# Substitutions in a nanobody against a bacterial BolA family protein

The target was a BolA family transcriptional regulator from bacteria, possibly a single domain of the full protein.

Target sequence: MNPAEIVSMIQNEIPDAEVHPEGEGCNFKITVLSSEFAGKTMLQQHQRVNKILAPSLASGALHAVTLVTRTPA

Starting nanobody (VHH) sequence: EVKLVESGGGLVQPGGSLRLSCAASGFTFSKYWMAWYRQTPGKQRDLVADIDSDGNANYGDSVKGRFTISRDNTKNTVYLQMNSLKPEDTAVYYCTAAYEKGGEMTMFSRSWGQGTQVTVSS

The modelled site on the target combined a helical face, running from Met42 to Ala58, a loop around His63, and strands carrying Lys29, Ala64 to Val68, and Arg70. Residues are numbered sequentially along each chain, not by an antibody scheme.

All structures and binding effects described here were computed, and none was measured. Each mutant was compared with the parent sequence, meaning the best design up to that point. The starting nanobody could not be placed reliably on the target.

## 1. Glutamate 104 to asparagine

The binder's Glu104, in CDR3, had no assignable contacts. Changing it to asparagine was predicted to impair binding. The complex remained uncertain, so the effect of shortening the side chain and removing its charge could not be traced.

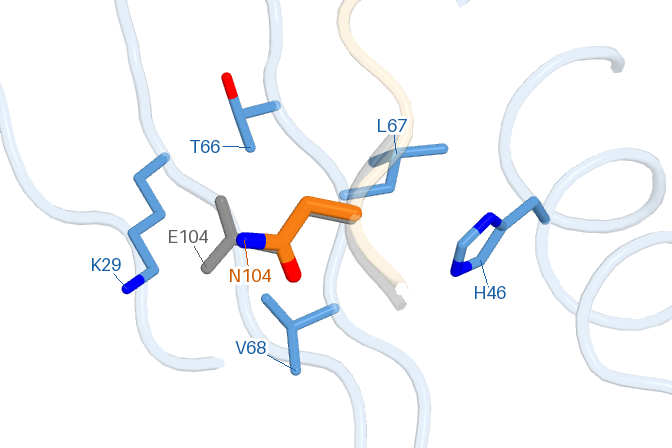
Glutamate 104 to asparagine, with the old side chain in gray, the new one in orange, and target Lys29, His46, Thr66, Leu67 and Val68 in blue. Each close-up shows one of several predicted models, with close polar atoms joined by dashes; only those that persist from model to model count as bonds in the text.

## 2. Phenylalanine 108 to leucine

This substitution removed the aromatic ring of CDR3 residue Phe108, whose partners were unknown. Predicted affinity was lower. The larger ring may have offered useful surface, but there was no dependable structure to show it.

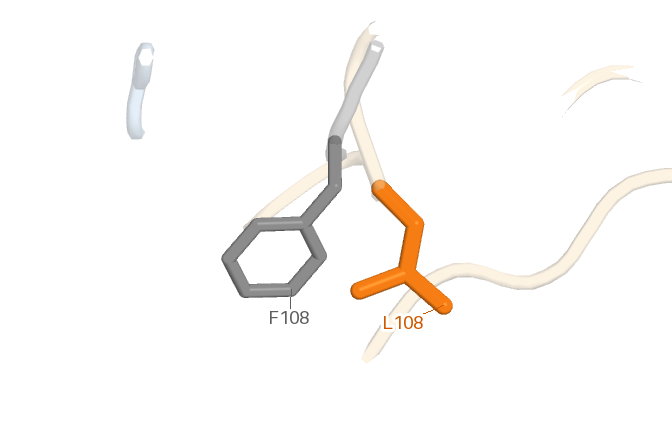
Phenylalanine 108 to leucine, with the old binder laid onto the new pose.

## 3. Threonine 106 to proline

Thr106, also in CDR3 and without defined contacts, became proline. The modelled interaction got weaker, and its geometry stayed unresolved. Proline restricts the backbone and lacks an amide hydrogen to donate, either of which might have hindered the loop.

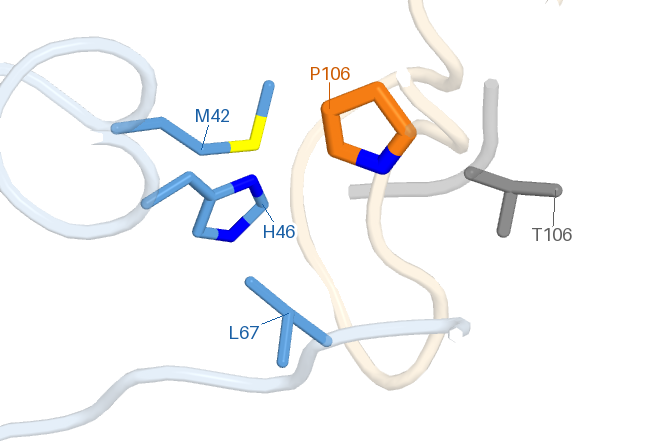
Threonine 106 to proline, with the old binder laid onto the new pose and target Met42, His46 and Leu67 drawn.

## 4. Aspartate 50 to tryptophan

In CDR2, a bulky aromatic residue replaced Asp50, a small acid with no established partner. Predicted affinity hardly moved, and the nanobody still lacked a convincing position on the target.

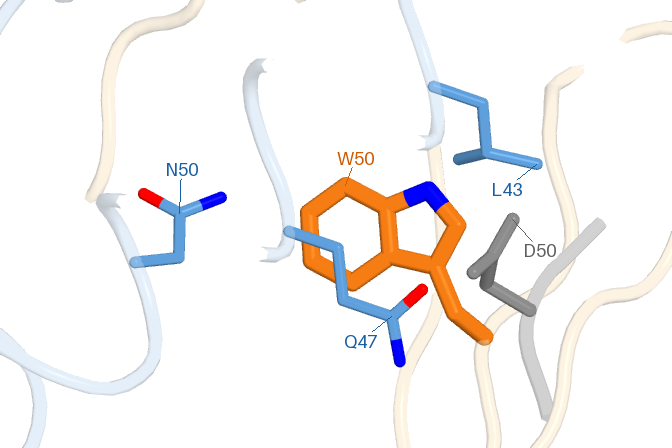
Aspartate 50 to tryptophan, with target Leu43, Gln47 and Asn50.

## 5. Glycine 103 to methionine

Gly103 in CDR3, whose surroundings were uncertain, received a long nonpolar side chain. The substitution was predicted to leave binding about the same. Hydrophobic bulk here did not settle the complex.

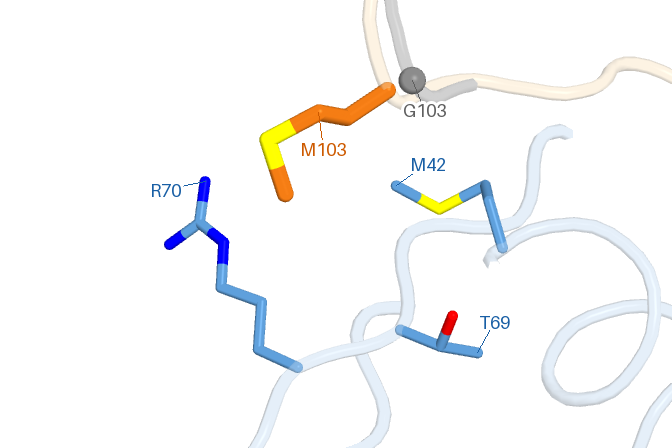
Glycine 103 to methionine, with target Met42, Thr69 and Arg70.

## 6. Serine 109 to glycine

CDR3 residue Ser109, with no reliable contacts to its name, lost its hydroxyl-bearing side chain. The modelled interaction was about as strong as before, and the binding mode remained undefined.

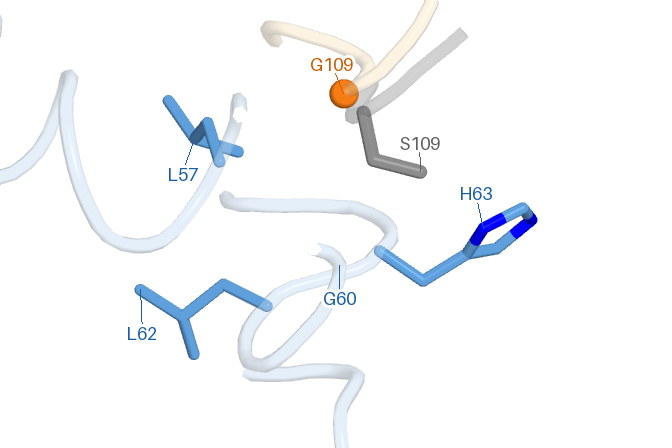
Serine 109 to glycine, with target Leu57, Gly60, Leu62 and His63.

## 7. Methionine 105 to glutamine

Met105 in CDR3, likewise unplaced, was exchanged for a polar residue of similar length. Predicted affinity was essentially unchanged. With neither complex resolved, this said little about the position's preferences.

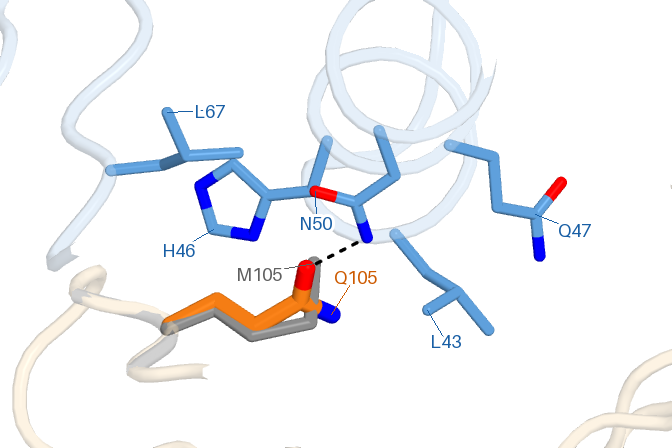
Methionine 105 to glutamine, with target Leu43, His46, Gln47, Asn50 and Leu67.

## 8. Glycine 103 to aspartate

Gly103 in CDR3, with no assignable contacts, received a short acidic side chain. This was predicted to improve binding, and the mutant became the parent sequence.

The nanobody now had a well-defined position. Its Asp103 formed a salt bridge with target Arg70, rested against target Met42 and made a backbone hydrogen bond to target His46. Since methionine here had made no clear difference, the gain probably came from charge pairing more than from simply replacing a flexible glycine.

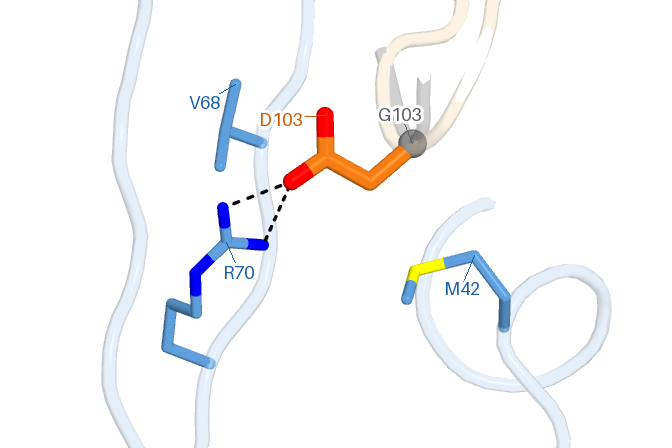
Glycine 103 to aspartate, with target Met42, Val68 and Arg70.

## 9. Alanine 57 to threonine

The binder's Ala57, in CDR2, made no persistent contact with the target. With threonine there, predicted affinity stayed level. The new residue did not engage the target either, which likely explained the indifference.

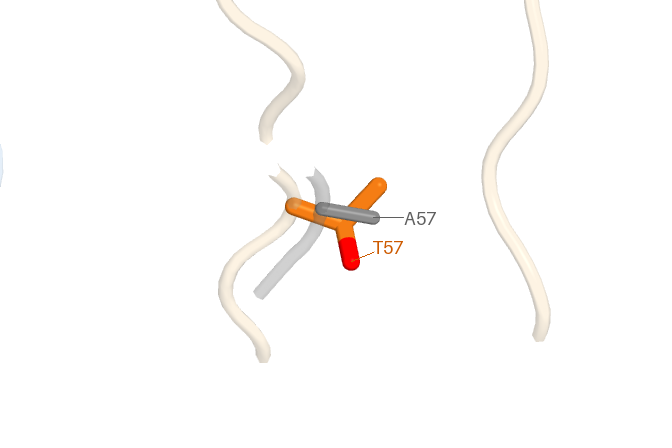
Alanine 57 to threonine in close-up.

## 10. Methionine 107 to valine

Met107 in CDR3 lay against target Asn50, Leu57, Val65 and Leu67, and its backbone hydrogen-bonded to that of Val65. Shortening it to valine left the modelled interaction about as strong. Val107 kept the backbone bond and the Leu57 contact, suggesting that a smaller hydrophobic side chain was enough.

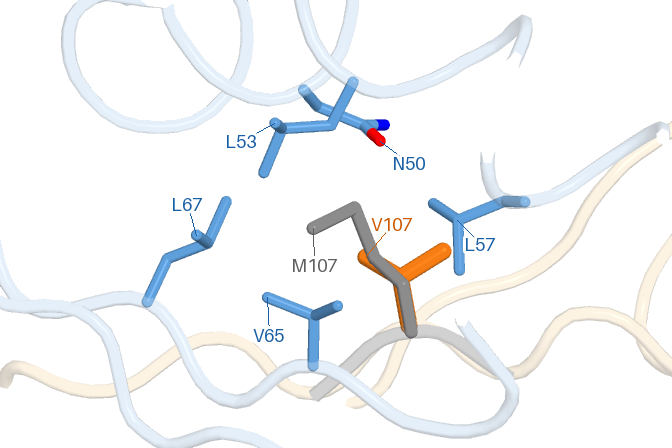
Methionine 107 to valine, with target Asn50, Leu53, Leu57, Val65 and Leu67.

## 11. Aspartate 52 to phenylalanine

Asp52 in CDR2 only grazed target Leu43. Replacing it with phenylalanine was predicted to impair binding, and the nanobody could no longer be placed with confidence. The ring may have been too large for the space, or the aspartate may have supported the loop's shape.

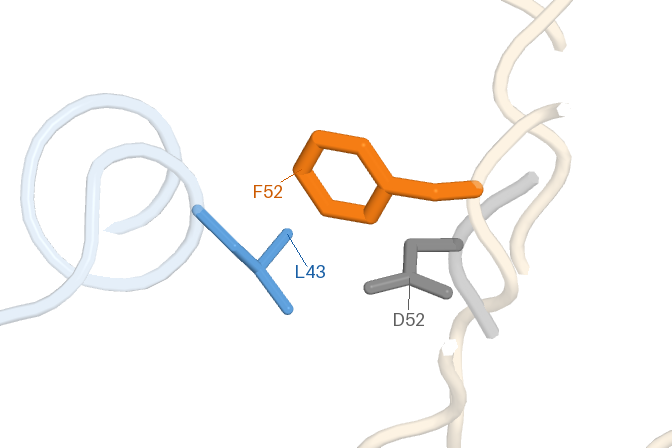
Aspartate 52 to phenylalanine, with target Leu43.

## 12. Phenylalanine 108 to tryptophan

The binder's Phe108 sat against target Ala64. Enlarging it to tryptophan made no appreciable difference to predicted affinity, and the parent sequence kept phenylalanine. Trp108 met the same alanine and found no additional partner.

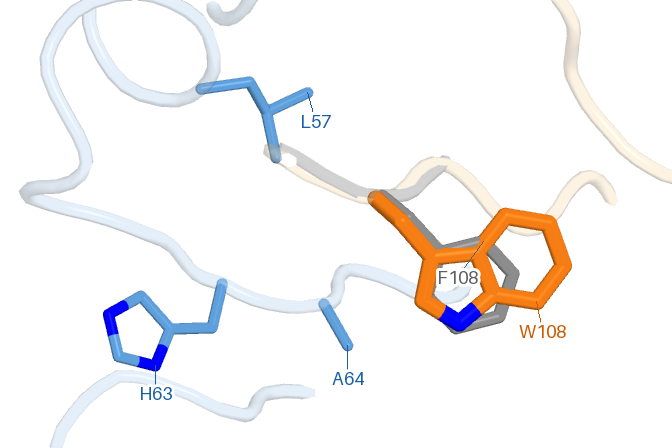
Phenylalanine 108 to tryptophan, with target Leu57, His63 and Ala64.

## 13. Threonine 106 to valine

The binder's Thr106 hydrogen-bonded to target Thr66. Valine, which has a methyl in place of the hydroxyl, was predicted to bind about equally well. It lost the bond and only brushed target Val65 and Thr66. That bond perhaps contributed little overall, as is common when water competes for the same groups.

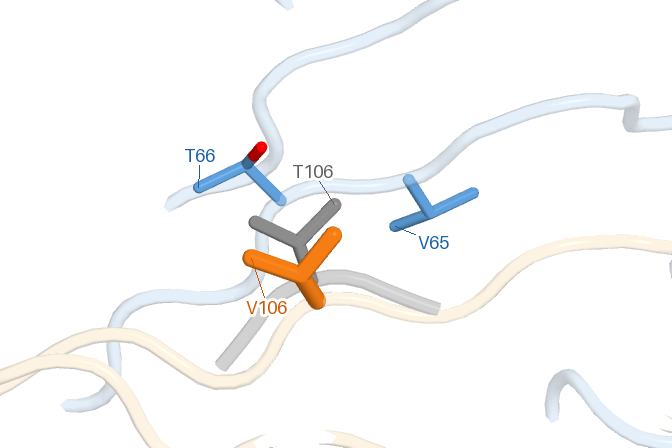
Threonine 106 to valine, with target Val65 and Thr66.

## 14. Asparagine 58 to aspartate

Asn58 in CDR2 was in marginal contact with target Leu43. When its amide became an acid, the modelled interaction grew neither clearly stronger nor weaker. Asp58 had no lasting target contact, so the original touch apparently mattered little.

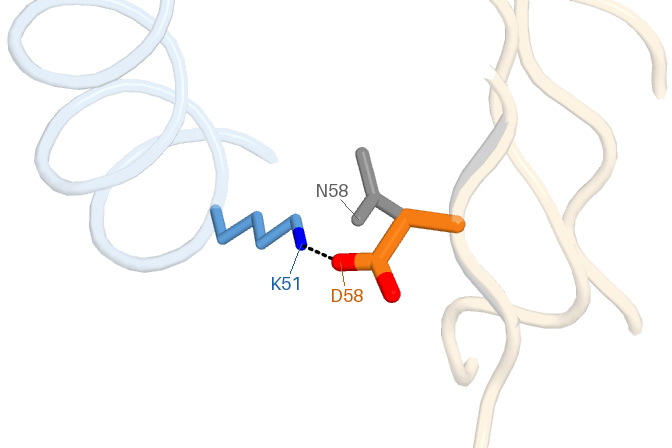
Asparagine 58 to aspartate, with the old binder laid onto the new pose and target Lys51 drawn.

## 15. Methionine 107 to glycine

This substitution removed the side chain with which the binder's Met107 touched target Asn50, Leu57, Val65 and Leu67. Predicted affinity was far lower, and the complex lost its defined arrangement. Given that valine was tolerated, the position probably needed some hydrophobic bulk, a backbone less flexible than glycine's for pairing with the target strand, or both.

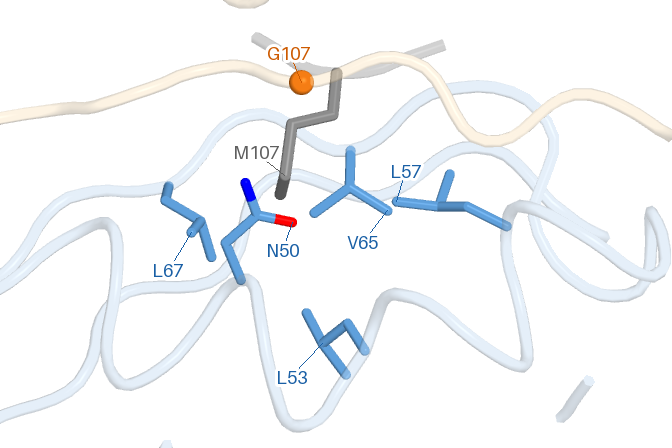
Methionine 107 to glycine, with the mutant laid onto the earlier design's pose and target Asn50, Leu53, Leu57, Val65 and Leu67 drawn.

## 16. Tryptophan 33 to histidine

Trp33 in CDR1 leaned on target Leu43 and Gln47. Histidine gave much the same predicted affinity. It kept both contacts and added a hydrogen bond to Gln47. Elsewhere in the binder, Tyr37 gained a hydrogen bond to that glutamine, while Asp50 lost its own and came against target Leu43. These exchanges may have roughly cancelled.

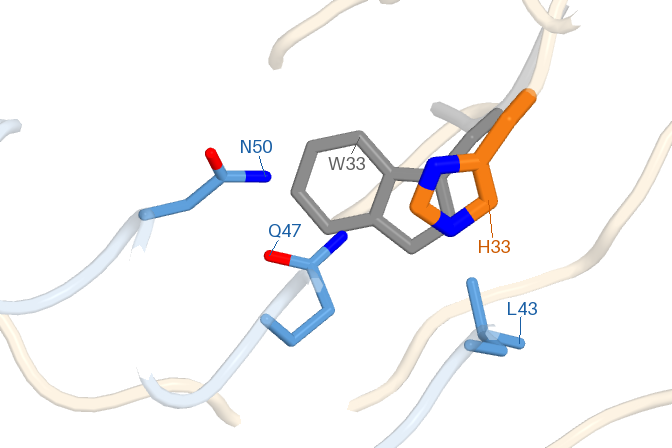
Tryptophan 33 to histidine, with target Leu43, Gln47 and Asn50.

## 17. Lysine 31 to asparagine

Lys31 in CDR1 had no stable partner on the target. Swapping it for asparagine was predicted to have little effect on binding. Asn31 had none either, consistent with a position outside the interface.

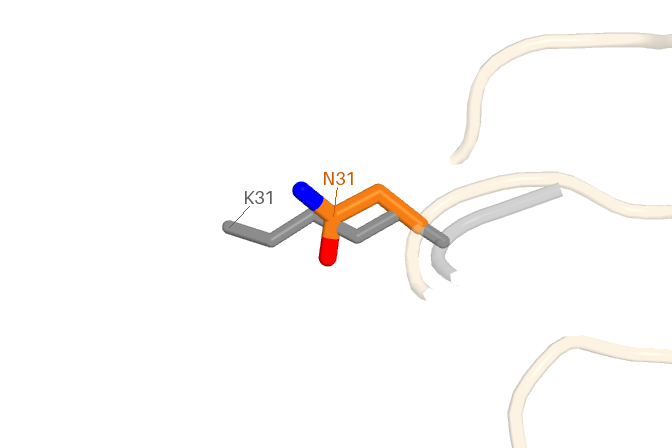
Lysine 31 to asparagine in close-up.

## 18. Asparagine 58 to leucine

The binder's Asn58, which just reached target Leu43, became a nonpolar residue of similar size. The modelled interaction got much stronger, and Leu58 joined Asp103 in the parent sequence.

The leucine nestled against target Leu43, Gln44 and Gln47. The binder's Trp33 moved from target Leu43 and Gln47 to Asn50, while its framework residues Tyr37 and Gln44 gained contacts with target Ala54 and Pro55, respectively. Leucine plausibly covered nonpolar surface on the helix that neither asparagine nor aspartate suited, and the wider rearrangement may have added to the gain.

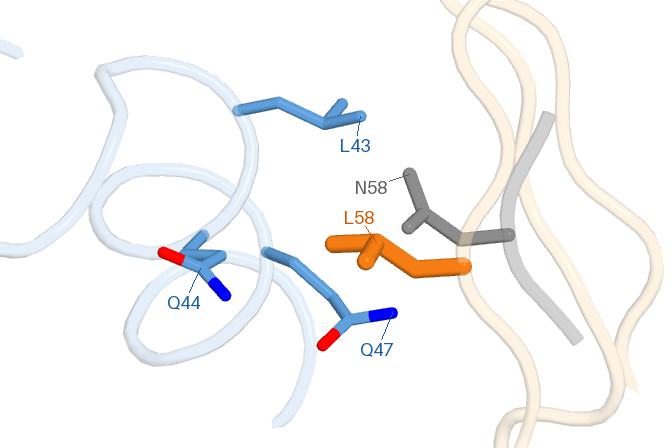
Asparagine 58 to leucine, with target Leu43, Gln44 and Gln47.

## 19. Phenylalanine 108 to tryptophan

The binder's Phe108, still against target Ala64, was changed to tryptophan in the parent sequence carrying Leu58. Predicted affinity was higher, and the substitution was kept.

Trp108 again touched only Ala64, so the contacts did not explain the gain. The same substitution had been neutral in mutant 12, and the interface adjustments that came with Leu58 may have let the larger ring fit better.

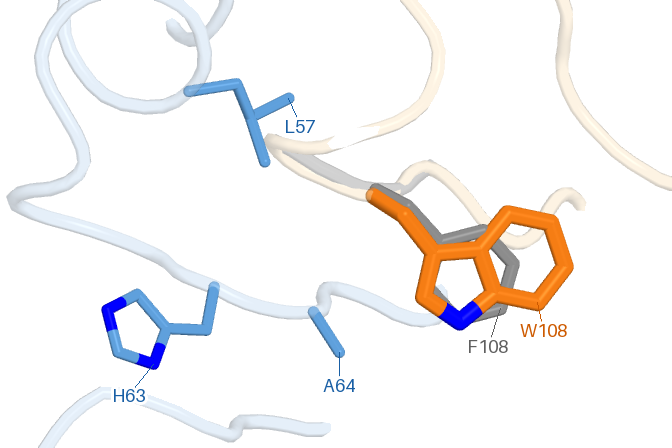
Phenylalanine 108 to tryptophan, with target Leu57, His63 and Ala64.

## The resulting design

The best design carried glycine 103 to aspartate, asparagine 58 to leucine and phenylalanine 108 to tryptophan. Its predicted affinity was far higher than that of the starting nanobody, and its interface was modelled with confidence.

Final sequence: EVKLVESGGGLVQPGGSLRLSCAASGFTFSKYWMAWYRQTPGKQRDLVADIDSDGNALYGDSVKGRFTISRDNTKNTVYLQMNSLKPEDTAVYYCTAAYEKGDEMTMWSRSWGQGTQVTVSS

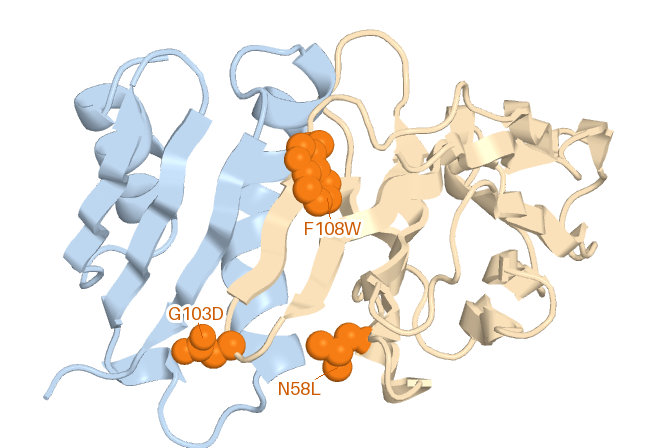
The final complex, with the target in pale blue, the binder in pale orange and side chains that differ from the start as orange spheres.

## What the predictions favored against this target

The predictions favored a CDR3 lying along the target's strand, with binder Met105, Met107 and Ser109 making backbone hydrogen bonds to target Leu67, Val65 and His63, respectively. Binder position 107 called for a hydrophobic side chain, either methionine or valine. Position 108 did best with an aromatic ring against target Ala64, with tryptophan preferred once Leu58 was present.

Acidic residues were favored at binder positions 103 and 104. In the final model, Glu104 formed a salt bridge with target Lys29. Asp103 had paired with target Arg70 when introduced, although only its Met42 and His46 contacts remained at the end.

On the helical face, the predictions favored a nonpolar leucine at binder position 58, beside target Leu43 and Gln47. The binder's Trp33, Asp50 and Asp52 also met this face, as did its framework residues Tyr37, Gln44, Arg45, Leu47 and Trp112, though the framework was never varied.

The binder changes to avoid, by these predictions, were glycine at 107 above all, and phenylalanine at 52. Asparagine at 104, proline at 106 and leucine at 108 were also disfavored, but were tried only before the complex had a reliable structure.